# Fitting a helical minibinder to the loops of a DUF4156 protein

This site on a DUF4156 domain-containing protein from Burkholderiales posed a mixed chemical problem. It consisted mostly of loops, where greasy side chains lay among charges and exposed backbone. A binder had to cover the hydrophobic groups without depriving the polar ones of partners.

Target sequence: MNKYTAFTCLSAVLLCGCANSFLKPAAGSERVLLMKSNQVTHCQSLGKVNVNVITKVGIYNRDADAVEANLLQLGQNNAVELGGDTLVKDVTPEFGKQIYAVYKCKR

Starting 75-residue binder: SEESSSEEEDEELRREIREIFENNKNNQQQLLQITQELGARFGPGHARAFAEVMRLIESGDIEAAAEALIRILLQ

Computed backbone of the complex, before any changes:
């Protein structure tokens, strides 16, 4: 692994390798599946992530579909960072927040 | 009269926008997407103004981006 390559990536992301809150799709995030809890009984649990997005600006409420898509993308990005390949919706505390349980179902 | 009643609403909006941008200063894509969504609601007459907000977000000038957006929303 070339240290210059790692440094360049960190520079592009404010010298931070953590992208937990970044909406930009992480590499591999498109392969992370959203499943039901009964579909992951054979999988290794990797923990839970709590993600949130902005839901309104002043009097302008964001479309629910846009909010839900952003929450899922954040969940997928976090799953990749944890080495997971599967998400299950856990608690939905309120609009604009979501807890996902992260799993590794594939070897 | 609208000015006096909206002064408190205007200050609430300013605080809200500044807080949103500060709390999400490391999440440029979310700020860009929200700015773009707002721009679509305002229509093409404001396209240049929203493009400036997006440019400021991309350059990391988060405080200036928030102020530029506030000016659009309060007009």
């Amino acid at each position: 692994m070339n240290k210059y390559t790692a440094f360049t990536c960190l520079s592009a992301v404010l010298l931070c390798g953590c992208a937990n809150s970044f909406l930009k799709p992480a590499a591999g995030s498109e392969r992370v599946l959203l499943m039901k809890s009964n579909q992951v009984t054979h999988c290794q649990s990797l923990g839970k992530v709590n993600v949130n997005v902005i839901t309104k600006v002043g009097i302008y409420n964001r479309d629910a579909d846009a909010v839900e898509a952003n929450l899922l993308q954040l969940g997928q990005n976090n799953a990749v960072e944890l080495g997971g390949d599967t998400l299950v919706k856990d608690v939905t505390p309120e609009f604009g927040k979501q807890i996902y349980a992260v799993y590794k179902c594939k070897r | 009269s609208e000015e006096s009643s909206s002064e408190e609403e205007d200050e609430e909006l300013r605080r809200e926008i500044r807080e949103i941008f500060e709390n999400n200063k490391n999440n440029q894509q979310q700020l860009l997407q929200i700015t773009q969504e707002l721009g679509a609601r305002f229509g093409p007459g404001h396209a240049r103004a929203f493009a400036e907000v997006m440019r400021l977000i991309e350059s990391g000038d988060i405080e200036a981006a928030a102020e530029a957006l506030i000016r659009i929303l309060l007009q």

All structures and changes in binding described here came from computation, not measurement.

## The helix 2 face and helix 4

The first variant combined Gln29Glu in helix 2 with Leu73Gln in helix 4. Gln29 had rested against target Leu23 and Lys24, while Leu73 only grazed target Val57 and Tyr60. The pair was predicted to strengthen binding and was kept. Glu29 retained the same neighbors, and Gln73 hydrogen-bonded to the target backbone at Val57 and Ile59. Satisfying that backbone may have helped, though neither swap was tested alone.

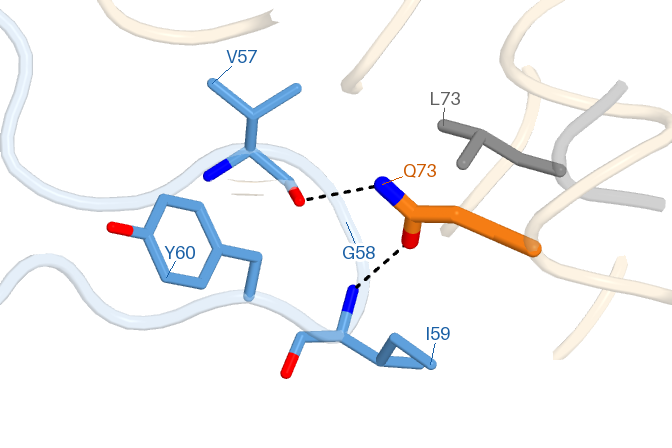
Leu73Gln near target Val57 through Tyr60, with the old side chain gray, the new one orange and target residues blue. Only one of the repeated predictions is pictured each time, with dashes for its possible hydrogen bonds; the text follows the consensus of the predictions, so the two can differ.

Next came Glu16Asp, Ile34Val and Gln36His. Glu16 had formed a salt bridge with target Lys56, Ile34 had touched target Ile54, Val57, Tyr60 and Arg62, and Gln36 had lacked a lasting partner. Predicted affinity increased, making this the best design so far. Asp16 lost the bridge and Val34 lost Tyr60, but binder His36 and Leu32 now met target Phe22. Covering that ring plausibly outweighed the losses, although the three swaps could not be separated.

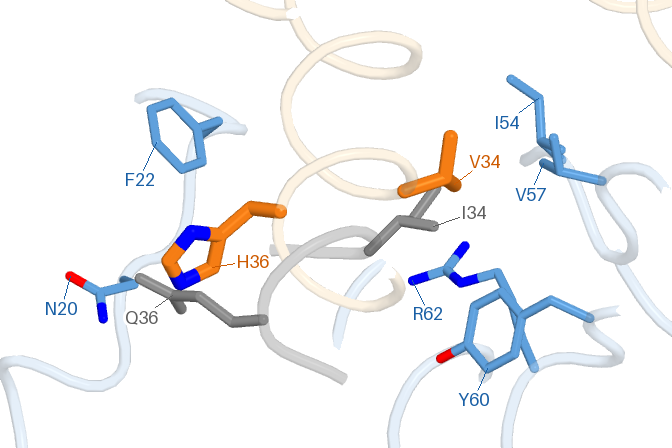
Ile34Val and Gln36His with target Phe22, Ile54, Val57 and Arg62.

Gln33Trp and His36Tyr replaced a hydrogen-bond partner of target Phe22's backbone and a ring lying against the same residue. The result was a large predicted loss, and both were dropped. Each new ring touched Phe22, and Trp33 hydrogen-bonded to target Asn70. Perhaps these contacts could not repay the missing backbone bond.

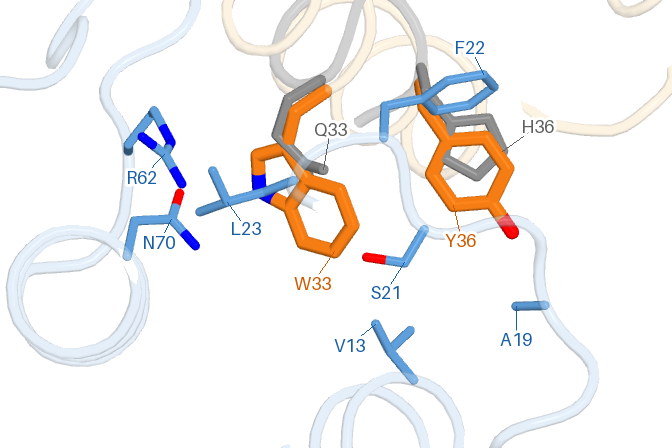
Gln33Trp and His36Tyr around target Phe22 and Asn70.

Gln30Met changed a residue that touched target Val53 and hydrogen-bonded to the backbone of Asn52 and Ile54. Predicted affinity hardly moved, so glutamine stayed. Met30 nestled against Val53 and Ile54, suggesting that nonpolar contact could stand in for those bonds.

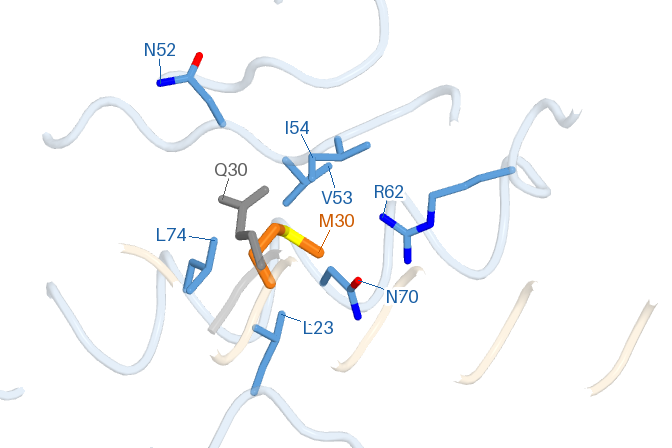
Gln30Met beside target Asn52, Val53 and Ile54.

## The hydrophobic center

Leu38Met altered a helix 2 residue that leaned on target Tyr60. The swap was computed to be favorable and joined the best design so far. Met38 reached target Val57 as well as Tyr60, and binder Val34 regained Tyr60. The longer, flexible side chain probably fitted this patch better than branched leucine.

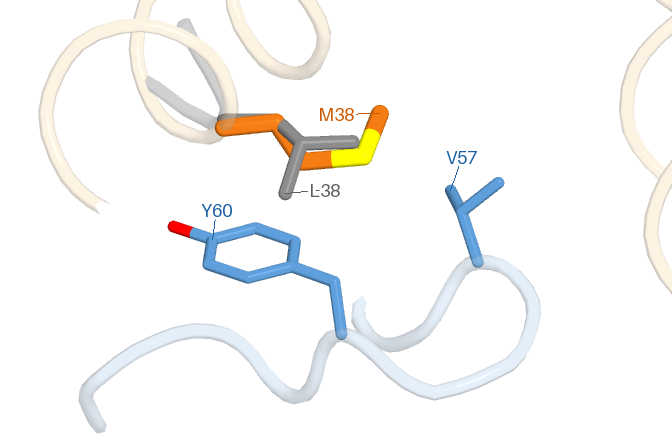
Leu38Met with target Val57 and Tyr60.

Ile20Trp, Gln30His and Met38Trp were tried together. On the target, Ile20 had touched Ile54, Gln30 had bonded to the backbone, and Met38 had spanned Val57 and Tyr60. The variant was predicted to weaken binding greatly and was discarded. Both tryptophans found hydrophobic partners, but His30 lost the backbone bonds, and binder Ile17 and Asn24 each lost a contact. The bulky rings may have wedged the surfaces apart.

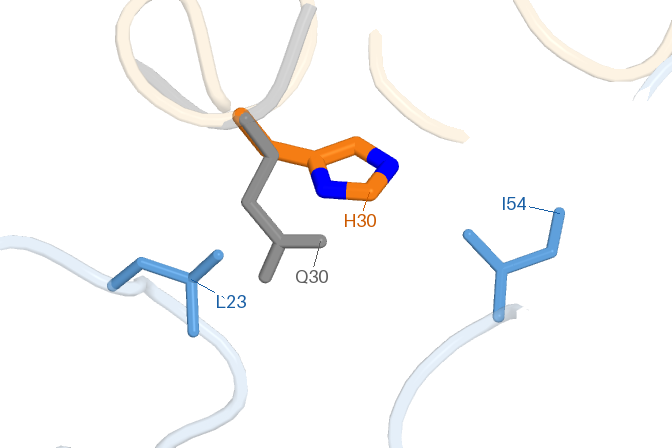
Gln30His near target Leu23 and Ile54, with the old binder overlaid on the new pose.

## The charged edges

Glu29His and Glu37Trp removed two acids from helix 2. Glu29 had lain against target Phe22 and Leu23, while Glu37 had hydrogen-bonded to target Tyr60 and paired with Arg62. This was expected to hurt badly and was not kept. The binder could not be placed reliably, leaving its new contacts unknown. Losing the Arg62 salt bridge was one plausible cause.

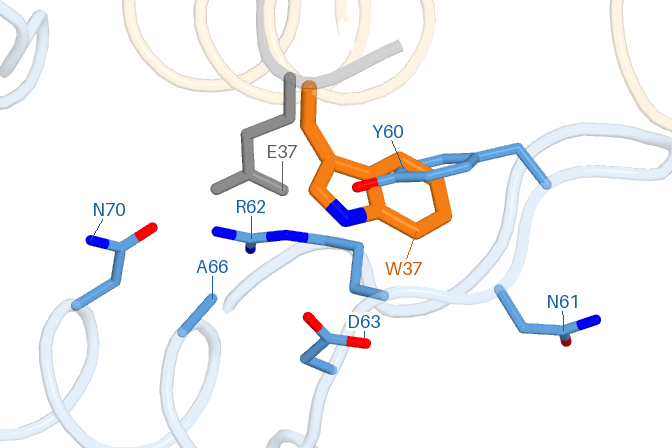
Glu37Trp near target Tyr60 and Arg62, with the variant overlaid on the earlier design's pose.

Glu29Asp and Arg41Lys preserved both charges. Glu29 had adjoined target Phe22 and Leu23, and Arg41 had touched target Tyr60 and paired with Asp63. Computed binding was essentially unchanged, and neither was adopted. Both new residues kept their packing, but Lys41 lacked the salt bridge, which suggested that it contributed little.

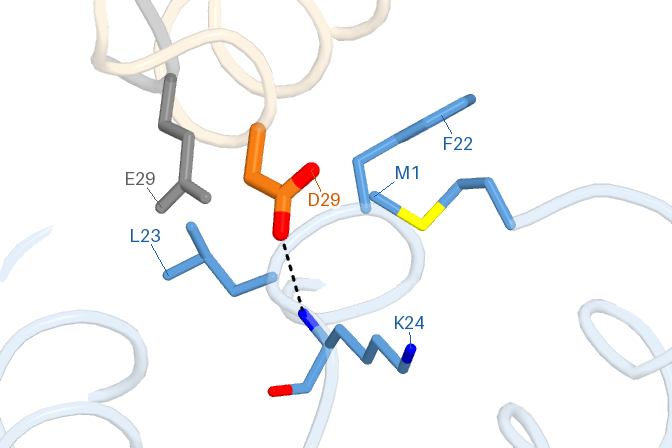
Glu29Asp beside target Phe22, Leu23 and Lys24.

In the Asp16Leu and Leu69Lys variant, the old aspartate had bonded to target Gly58's backbone and the old leucine had brushed target Val57. Predicted affinity decreased sharply, so both were reverted. Leu16 could not make that bond, and Lys69 only skimmed Val57. Either the lost bond or a charge beside a greasy surface could have been responsible.

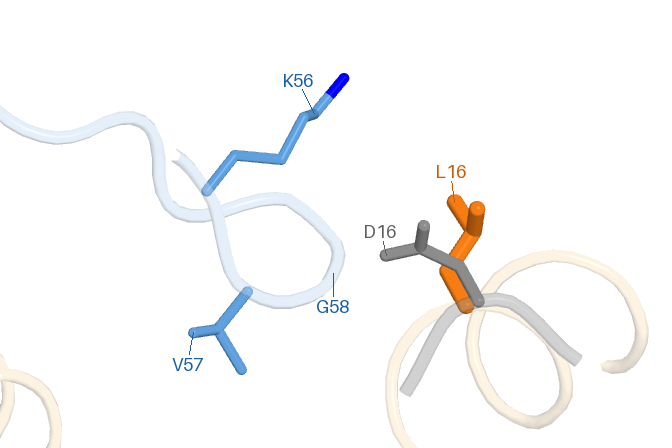
Asp16Leu with target Lys56, Val57 and Gly58.

Another variant carried Leu13Ile, Glu29Lys and His36Glu. On the target, Leu13 had contacted Ile59, Glu29 had met Phe22 and Leu23, and His36 had covered Asn20 and Phe22. The set was computed to be strongly unfavorable and was rejected. Ile13 and Glu36 had no persistent partners, and Lys29 kept only Phe22. Losing histidine's packing, or putting a positive charge near target Lys24, may have been costly.

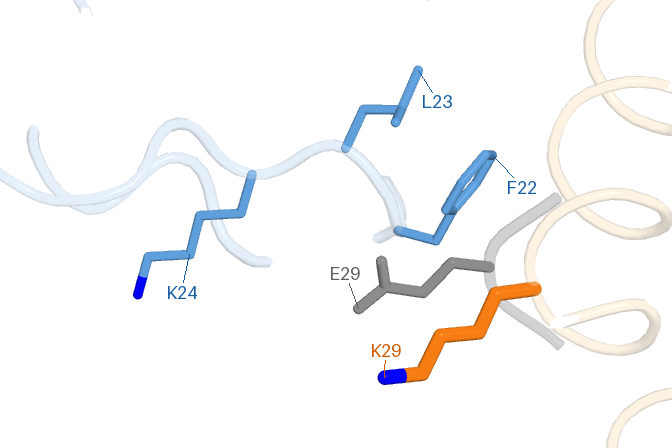
Glu29Lys near target Phe22, Leu23 and Lys24.

Leu13Ile was then tested alone, at the helix 1 contact with target Ile59. It was predicted to be neutral, and leucine remained. Ile13 still reached Ile59, so the preceding loss more likely arose from the other swaps or the combination.

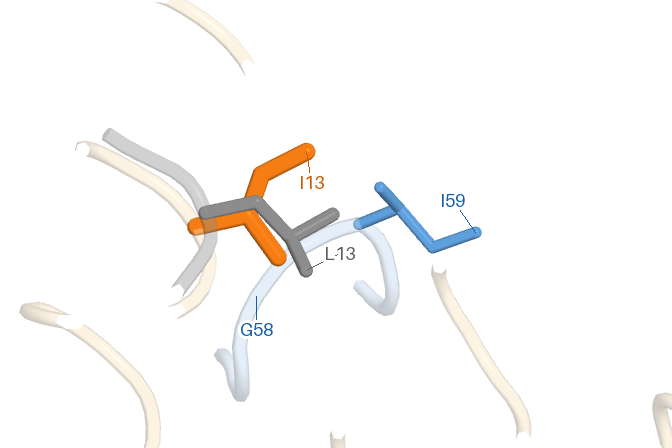
Leu13Ile beside target Gly58 and Ile59.

Arg41Lys alone revisited the residue that engaged target Tyr60 and Asp63. No appreciable change in binding was predicted, and arginine stayed. This time Lys41 preserved both the packing and the salt bridge, so either long, positive side chain seemed adequate.

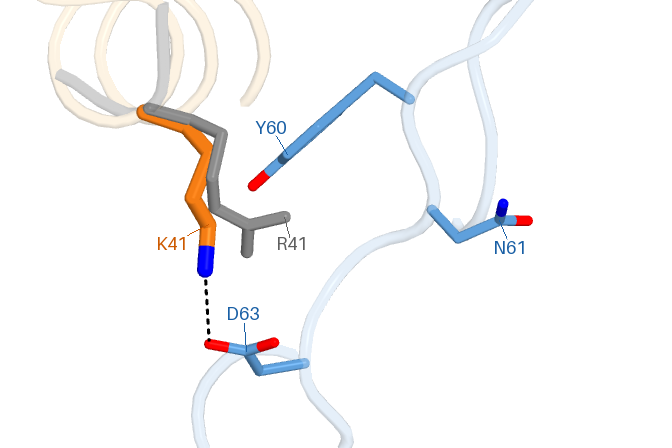
Arg41Lys with target Tyr60, Asn61 and Asp63.

Leu32Val, Glu37Ile and Phe42Ile changed three helix 2 residues. Leu32 had touched target Phe22, Glu37 had held target Tyr60 and Arg62, and Phe42 had met target Ile59. A large predicted loss followed, and the variant was set aside. No dependable binding arrangement emerged. Removing the acid was again a suspect, but three added beta-branched residues could also have destabilized the helix.

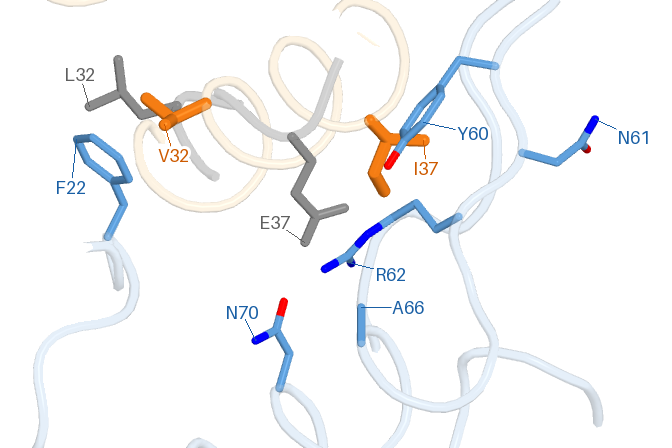
Glu37Ile and Leu32Val near target Phe22, Tyr60 and Arg62, with the variant overlaid on the earlier design's pose.

## Helix 1 and the start of helix 2

Ile20Tyr, Phe21Ile and Leu69Glu came together. Ile20 had sat against target Ile54, while Phe21 and Leu69 had made glancing contact with target Val57. The variant was predicted to weaken binding and was dropped. Tyr20 reached Ile54 and Val57, but binder Ile17, Ile21 and Val34 no longer held Val57. The larger ring may have displaced them, or the other swaps may have disturbed the binder's own packing.

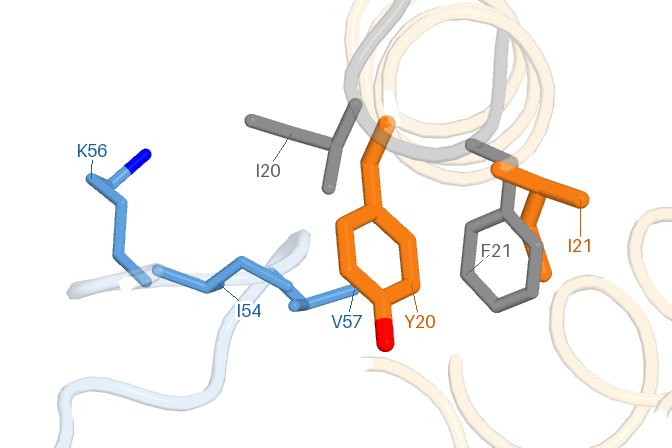
Ile20Tyr and Phe21Ile with target Ile54, Lys56 and Val57.

Glu3Ser, Glu29Gln and Arg41Lys followed. Glu3, in a binder loop, had no regular target partner, whereas Glu29 had touched target Phe22 and Leu23, and Arg41 target Tyr60 and Asp63. Predicted affinity held level, and none was carried forward. Ser3 remained unengaged, Lys41 kept both partners, and Gln29 traded Leu23 for a bond to target Lys24's backbone. Binder position 29 apparently did not require a negative charge.

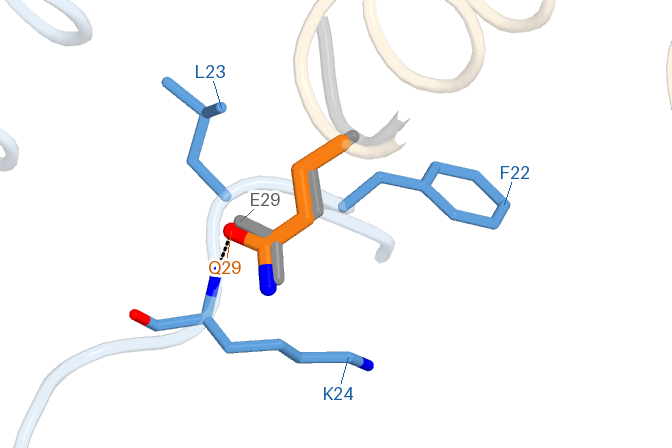
Glu29Gln beside target Phe22, Leu23 and Lys24.

Ile17Val trimmed a helix 1 side chain lying against target Val57 and Gly58. It was expected neither to help nor to hurt, so isoleucine was retained. Val17 kept only Val57, while binder Asp16 gained a salt bridge to target Lys56, possibly compensating.

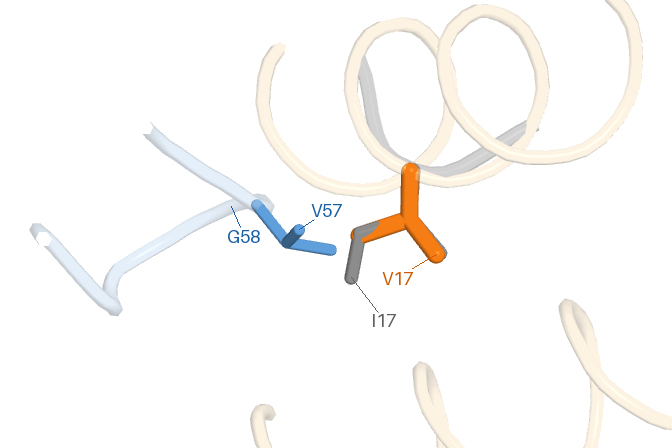
Ile17Val near target Val57 and Gly58, with the old binder overlaid on the new pose.

Glu29Asp by itself shortened the acid next to target Phe22 and Leu23. Computed binding stayed about the same, leaving the best design so far in place. Asp29 kept both contacts and added a salt bridge to target Lys24. That pair may have gained little because charges must shed water to meet.

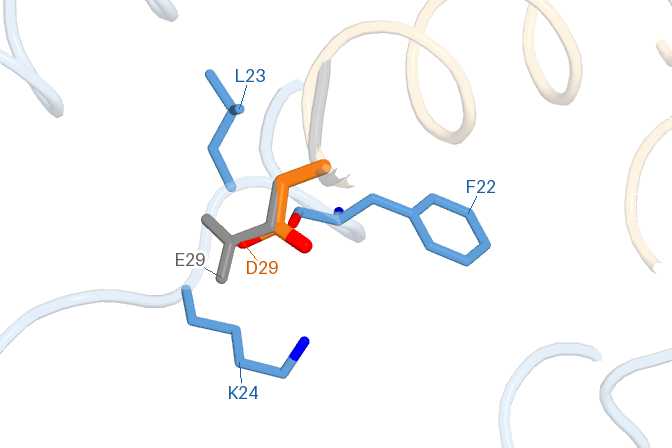
Glu29Asp near target Phe22, Leu23 and Lys24, with the old binder overlaid on the new pose.

## The whole interface

The best design overall carried Glu16Asp, Gln29Glu, Ile34Val, Gln36His, Leu38Met and Leu73Gln. It showed a large predicted gain over the start, and its interface was modeled with confidence.

Final sequence: SEESSSEEEDEELRRDIREIFENNKNNQEQLLQVTHEMGARFGPGHARAFAEVMRLIESGDIEAAAEALIRIQLQ

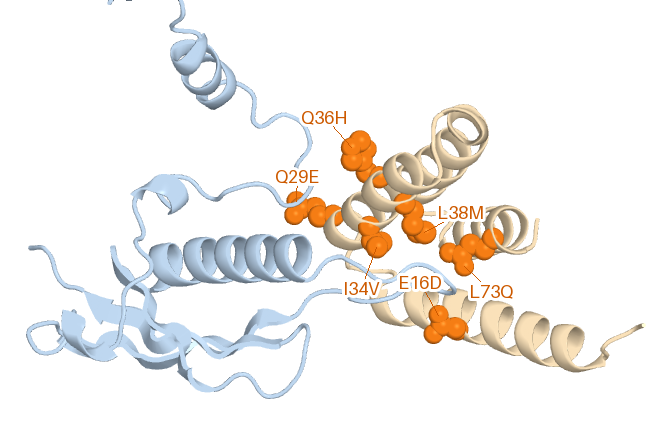
The final complex, with the target pale blue, the binder pale orange and side chains that differ from the start as orange spheres.

The predictions favored moderately sized hydrophobic residues at binder positions 17, 20, 34 and 38, covering target Ile54, Val57 and Tyr60. Met38 was the only gain traced to a single swap. Around that center, the favored design placed Leu32 and His36 on target Phe22, paired Glu37 with target Arg62, and offered Asp16, Gln33 and Gln73 to the target backbone, though the evidence for these came from combined swaps.

The predictions tolerated conservative swaps at binder positions 13, 17 and 41, methionine at 30, and either acid or glutamine at 29. They disfavored combinations that put large aromatics at 20, 33 or 38, removed the acid at 37, charged position 69, or joined Lys29 with Glu36.